Tuning a nanobody against a DUF4265 protein

The target was a DUF4265 domain-containing protein, or possibly one domain of it. The site combined hydrophobic strand residues, an acidic stretch of helix and several loops.

Target sequence: MTALQVIELFAGTSPDGEPVVERLQVRVNEDDSCQLVRSPAFIKGIASGDTIKVNTEKQEFELVKRSGNLAIRVFCRGDSAAVSDRLTPQLEKLGGELDLESPRLLVYSIHVSCGFATIEKILDSVCDGANSVWYYGNVYDPQDGQTPLNWWQDILKPE

Starting nanobody: QVQLQESGGGLVQPGGSLRLSCAASGFTFGHPGDSWVRQAPGEGREWVSSIYWGRGKTYYADSVKGRFTIARDNVKNTLYLLMDSLKSDDTAVYYCARLVPDAYDGFYDYWGQGTQVTVSS

Here is the predicted structure of the unmutated complex.
Amino acid sequence: MTALQVIELFAGTSPDGEPVVERLQVRVNEDDSCQLVRSPAFIKGIASGDTIKVNTEKQEFELVKRSGNLAIRVFCRGDSAAVSDRLTPQLEKLGGELDLESPRLLVYSIHVSCGFATIEKILDSVCDGANSVWYYGNVYDPQDGQTPLNWWQDILKPE
Amino acid sequence: QVQLQESGGGLVQPGGSLRLSCAASGFTFGHPGDSWVRQAPGEGREWVSSIYWGRGKTYYADSVKGRFTIARDNVKNTLYLLMDSLKSDDTAVYYCARLVPDAYDGFYDYWGQGTQVTVSS
Repeated sequence: MTALQVIELFAGTSPDGEPVVERLQVRVNEDDSCQLVRSPAFIKGIASGDTIKVNTEKQEFELVKRSGNLAIRVFCRGDSAAVSDRLTPQLEKLGGELDLESPRLLVYSIHVSCGFATIEKILDSVCDGANSVWYYGNVYDPQDGQTPLNWWQDILKPE
Repeated sequence: QVQLQESGGGLVQPGGSLRLSCAASGFTFGHPGDSWVRQAPGEGREWVSSIYWGRGKTYYADSVKGRFTIARDNVKNTLYLLMDSLKSDDTAVYYCARLVPDAYDGFYDYWGQGTQVTVSS
């Protein structure tokens, strides 16, 4: 059985110029690769179940294998509990999981095979307004925020 | 070290147009979206428009829908608000706000200094 550990990855720089790290639970494999237990709240490009190799000195990672999960982040200007009450049951019916619930943030994981249109309809039905918004953590290029990474095309192909 | 600086406000006649800009400097880590918020004299803050990371989906308050357009230039790290068909009710100080991750509490709005828009009656 693989051991649970906590790693720290560089997530960026705060407005004050200070480095920000995100602490993530992982299962460490025998070859020292790590499998994410939950989707990150801040780190972009990876999701729950993904396998990464970690550079602990630089607090960086390399993606080794994708699980097929989408990372979904929901920011709430008010209390996240009201948004979670509406959103979590619908995503869980599709096999999604609530990975993080904090006062203003919800993080979900859901497999891409559920379909972007279906997932986005649910999210837009709850988050289409000023008080809550959603975005993917691992669909778009982290540099420009607009170019799709398209990794799901290989996973969704039969055969 | 992050600063948000609005510009482009001023005095305009009803029916006129303005373009507001919000330039960000010093970089902000991982922000999911940007917003415009306004505050008329003696009133609370009113959300105007937002644009979010990824899909670039835009949202507008009913009071400005069809008249205002939010846009973002990721290369210049600049947010815009194009305001057409201005009315006296649009007179306010306009602020840009950026959602900034807080490693302890999730996210918070980081505000600019504001720019005055006055629509003369």

All structures were computed, and every verdict on binding is a prediction from a modeled interface, not a measurement. Numbering is sequential along each chain and follows no antibody scheme. Each mutant was compared with its parent, the best design up to that point. Substituted residues are always the nanobody's, and their contact partners are the target's.

1. P32V changed a CDR1 proline that rested against target Y135. Relative to the parent, predicted binding was about the same, so the parent stayed. Valine met F75 instead, apparently trading one aromatic neighbor for another.

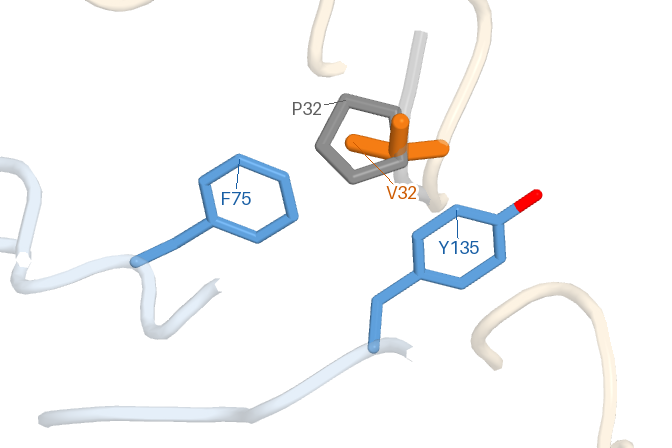
P32V beside target F75 and Y135, with the old side chain gray, the new one orange and target residues blue. Here and below, any dashes link polar atoms that lie close in one sampled model; a bond that most other predictions lack is treated as absent in the text.

2. S35W/G54W/G106I enlarged three small residues: S35 hydrogen-bonded to target R77, G54 shared a backbone hydrogen bond with G145, and G106 grazed F42. Predicted binding deteriorated versus the parent. No reliable pose emerged; crowding was plausible, but no single substitution could be blamed.

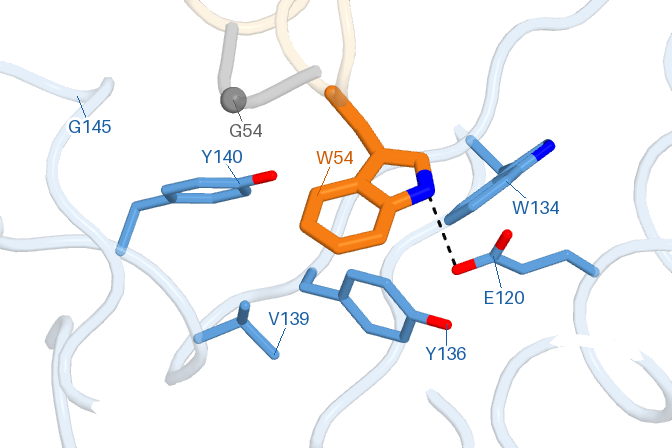
G54W with target W134, Y136, Y140 and G145.

3. Y110L replaced a CDR3 tyrosine lying against target P15. Binding-wise, the mutant was predicted to be impaired. It could not be placed with confidence, but leucine may have been a poor replacement for an aromatic ring against proline.

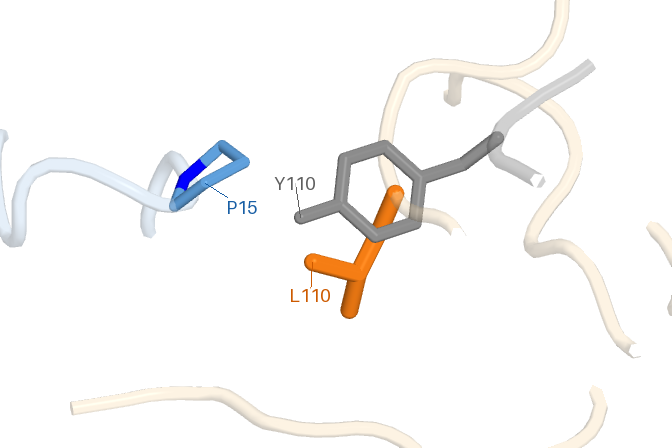
Y110L with target P15.

4. P32V/A103I/D105T revisited the proline on target Y135 and changed two CDR3 residues: A103 had brushed V20 and F42, and D105 had brushed R104. Relative to the parent, predicted binding improved, and all three were carried forward. V32 reached both F75 and Y135, I103 lay against F42 and L105 with a backbone hydrogen bond to S102, and T105 stayed peripheral. Since P32V alone had been neutral, the CDR3 changes probably contributed, though neither was tested separately.

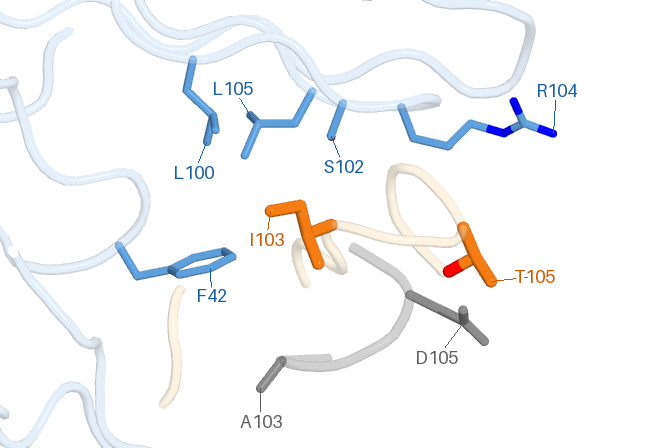
A103I/D105T with target F42, S102, R104 and L105, the old binder overlaid on the new pose.

5. F27Y/V32Y put tyrosines in CDR1, where F27 contacted target S14 and P15, and V32 contacted F75 and Y135. Predicted binding deteriorated sharply versus the parent. Without a dependable pose, excess bulk at position 32 was only a guess.

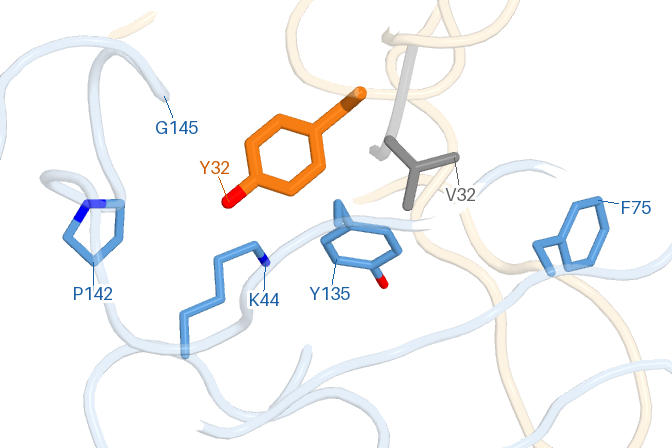
V32Y with target K44, F75 and Y135.

6. Y104D/F107G removed two CDR3 rings: Y104 only skimmed target R104, whereas F107 sat against F75, C76, R77 and V133. The mutant's predicted binding was improved, and it became the parent. D104 made no lasting contact and G107 very little, but nanobody L99 regained target F75 and nanobody I103 reached target V20. The loop may have settled better, although other F75 contacts were lost and the contacts alone did not explain the gain.

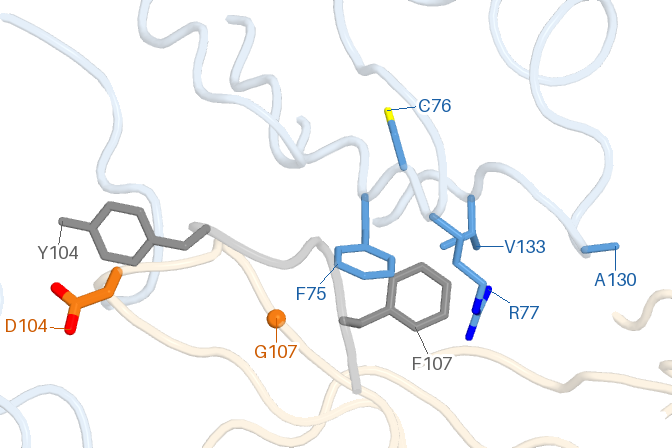
Y104D/F107G with target F75, C76, R77 and V133.

7. G54L/D109E altered the glycine bonded to the backbone of target G145 and the aspartate salt-bridged to R77. Relative to the parent, predicted binding fell steeply. E109 kept the bridge, while L54 touched G145 without the hydrogen bond. Either leucine's backbone preferences or glutamate's extra length could have strained the fit.

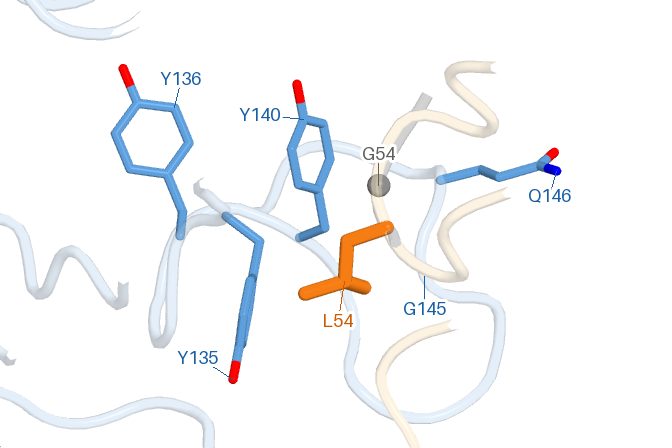
G54L with target Y135, Y140, G145 and Q146.

8. V100F/G107E/Y108W changed a valine against target P15 and two marginal residues, G107 near F75 and R104, and Y108 near P15 and F75. Modeled binding deteriorated versus the parent. F100 kept P15, W108 covered F75, R77 and V133, and E107 found no steady partner. Nanobody I103 lost target V20, hinting that the added bulk rearranged CDR3.

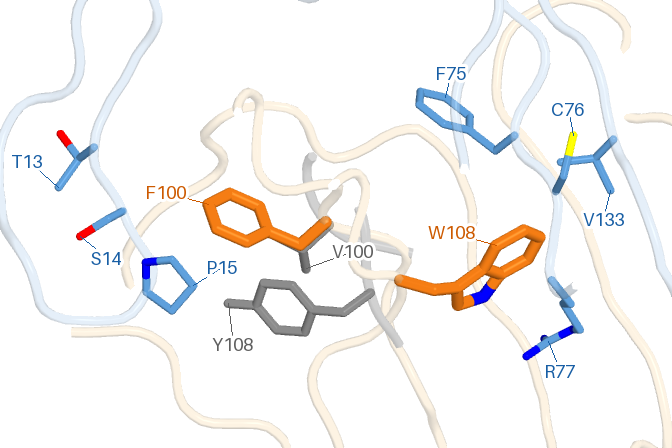
V100F/Y108W with target P15, F75, R77 and V133.

9. D109W replaced only the aspartate paired with target R77. For this mutant, predicted binding was impaired. Tryptophan still leaned on R77, but that packing apparently could not repay the lost salt bridge.

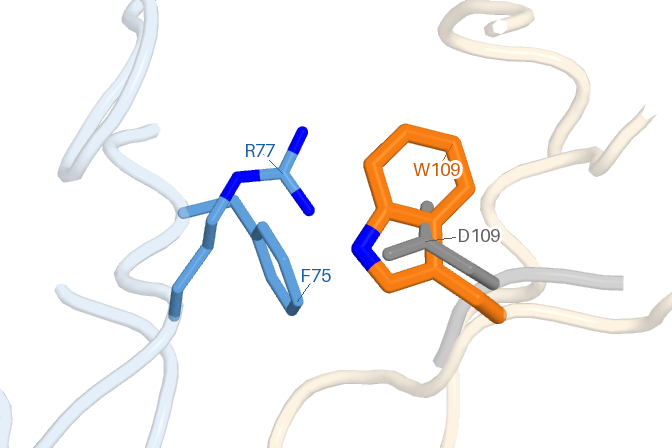
D109W with target F75 and R77.

10. Y52N/W53I/G107P spanned CDR2 and CDR3. Y52 had hydrogen-bonded to the backbone of target G129 and touched V133, W53 had rested on G145, and G107 had grazed F75 and R104. Relative to the parent, predicted binding was far weaker. The pose shifted, with N52 on Y135, I53 on Q146 and P107 on F42. Losing two aromatics or stiffening CDR3 could have been responsible.

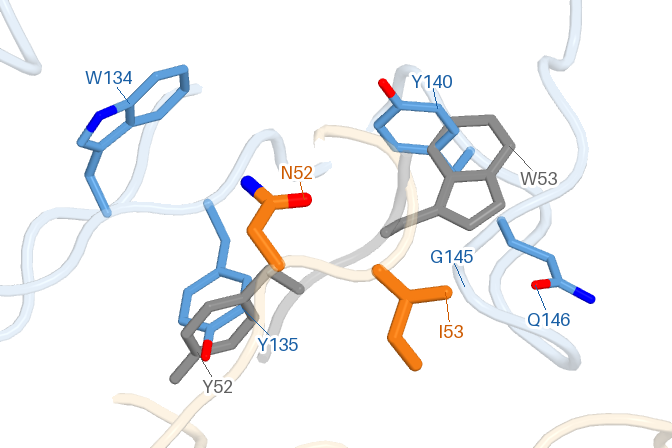
Y52N/W53I with target W134, Y135, G145 and Q146, the old binder overlaid on the new pose.

11. Y52W/Y59N/D102L changed the same Y52, along with Y59, which contacted target D128 and G129, and D102, which scarcely reached F42. Computed binding deteriorated greatly versus the parent. No trustworthy pose was found, though disturbing both tyrosines around target G129 was a plausible cause.

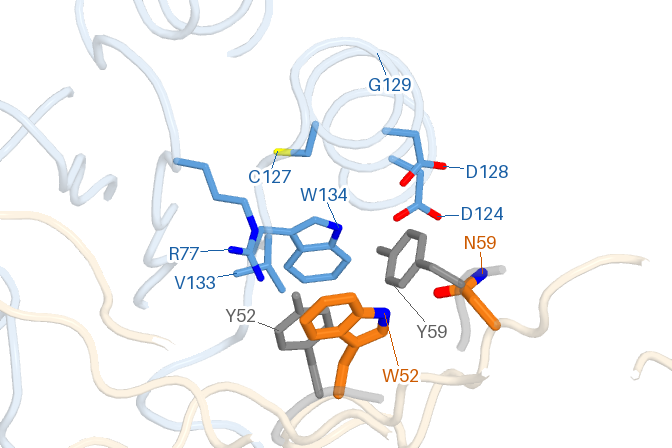
Y52W/Y59N with target D124, D128, G129 and V133.

12. S50F replaced a CDR2 serine in slight contact with target G129. Binding-wise, the mutant was predicted to be greatly improved, and it became the parent. F50 lay across G129 and V133, probably filling space that serine had left open. Nanobody W47 gained target G129, and nanobody Y52 moved its hydrogen bond to the backbone of target W134. The gain came despite losing the nanobody's G54 hydrogen bond and K57 salt bridge.

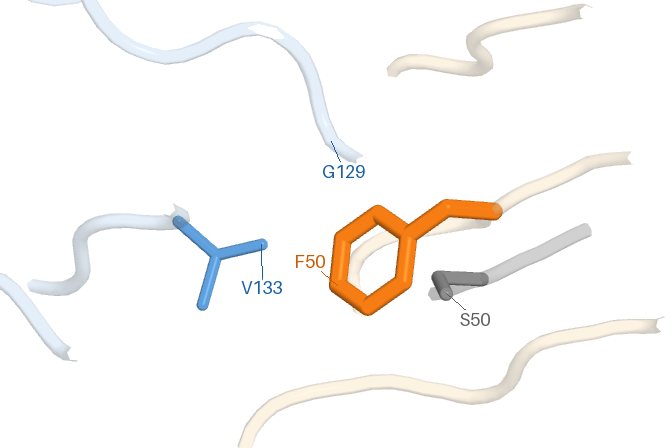
S50F with target G129 and V133.

13. F50S/P101V took that ring off target G129 and V133 and replaced a CDR3 proline touching F42 and Y135. Relative to the parent, predicted binding dropped sharply. In a shifted pose, V101 met F42, F75 and L105, while S50 had no stable contact. Undoing S50F probably explained much of the loss, leaving valine's own effect unknown.

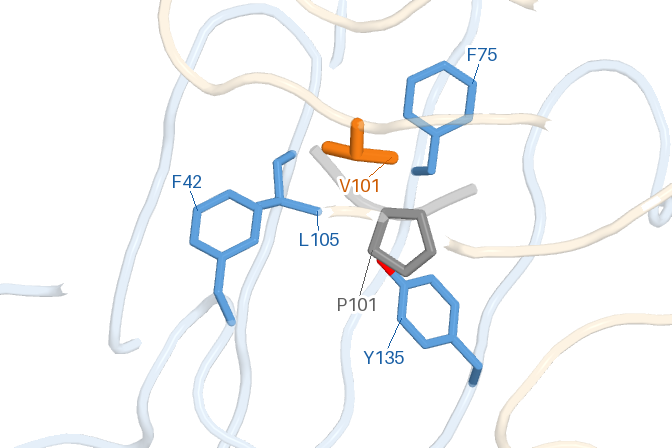
P101V with target F42, F75, L105 and Y135.

14. F50S/W53I/G107P made the same reversion and changed W53, which hydrogen-bonded to the backbone of target D144 and covered G145 and Q146, and G107, which brushed F75. Predicted binding deteriorated severely versus the parent. S50 only grazed R77, I53 met Y135, and P107 met F75 and R104. The reversion was again a likely cause, obscuring the other two effects.

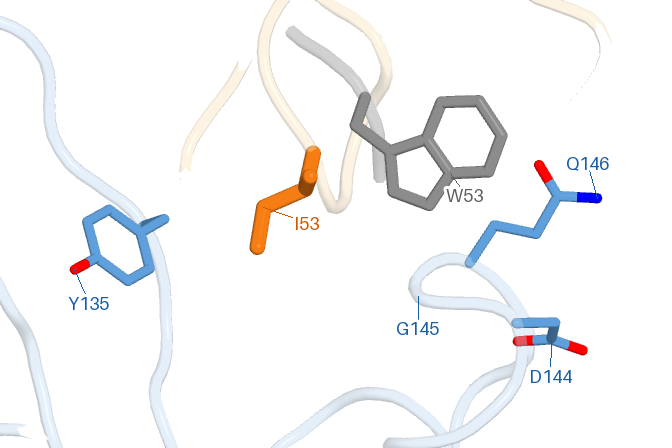
W53I with target Y135, D144, G145 and Q146.

15. S35A/R55N changed a serine now hardly touching target R77 and a CDR2 arginine that salt-bridged D124 while lying against W134 and Y140. The mutant's predicted binding was heavily impaired. The pose moved, A35 made no lasting contact, and N55 retained only Y140. Arginine's lost charge and reach seemed the likelier cause.

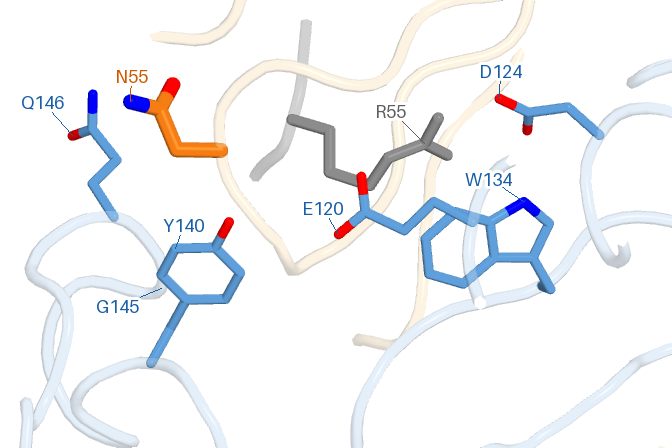
R55N with target E120, D124, W134 and Y140.

16. R55V replaced only that arginine, the partner of target D124, W134 and Y140. Relative to the parent, predicted binding deteriorated. In a shifted pose, valine touched Y140 and Q146 and shared a backbone hydrogen bond with G145. Like asparagine, it apparently could not replace a long cation serving both an acid and two aromatic rings.

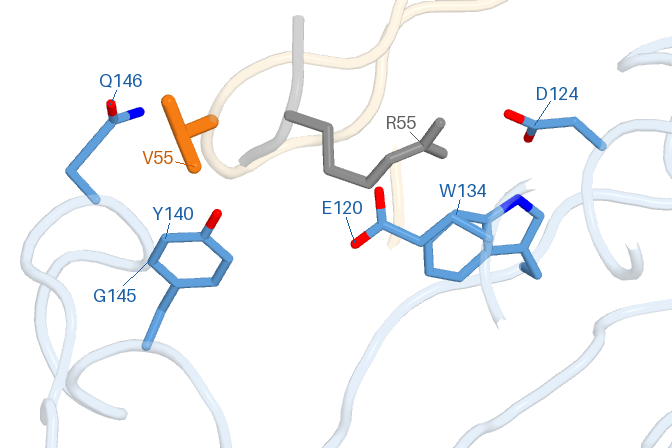
R55V with target D124, W134, Y140, G145 and Q146.

The best design overall was mutant 12, carrying P32V/S50F/A103I/Y104D/D105T/F107G. It was predicted to bind far better than the starting nanobody, with a confidently modeled interface.

Final sequence: QVQLQESGGGLVQPGGSLRLSCAASGFTFGHVGDSWVRQAPGEGREWVSFIYWGRGKTYYADSVKGRFTIARDNVKNTLYLLMDSLKSDDTAVYYCARLVPDIDTGGYDYWGQGTQVTVSS

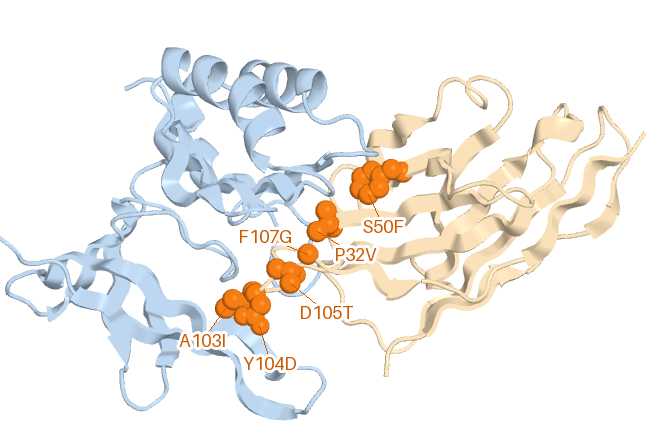
The final complex, with the target pale blue, the nanobody pale orange and side chains that differ from the start as orange spheres.

Against this target, the predictions favored an aromatic CDR2 face with a charged anchor. The clearest evidence was for nanobody F50 over target G129 and V133, and nanobody R55 against target D124, W134 and Y140. The nanobody's W47, Y52, W53 and Y59 completed that face, though none was tested alone.

In CDR3, they favored D109 paired with target R77, and tyrosine over leucine at 110. Hydrophobic nanobody residues V32, L99, P101 and I103 covered the target patch around F42, F75 and Y135, and position 107 needed no ring. The predictions argued against serine at 50, short neutral residues at 55 and trading the acid at 109 for bulk. Large residues at 54 and tyrosine at 32 also looked unfavorable, but were only tried in combinations.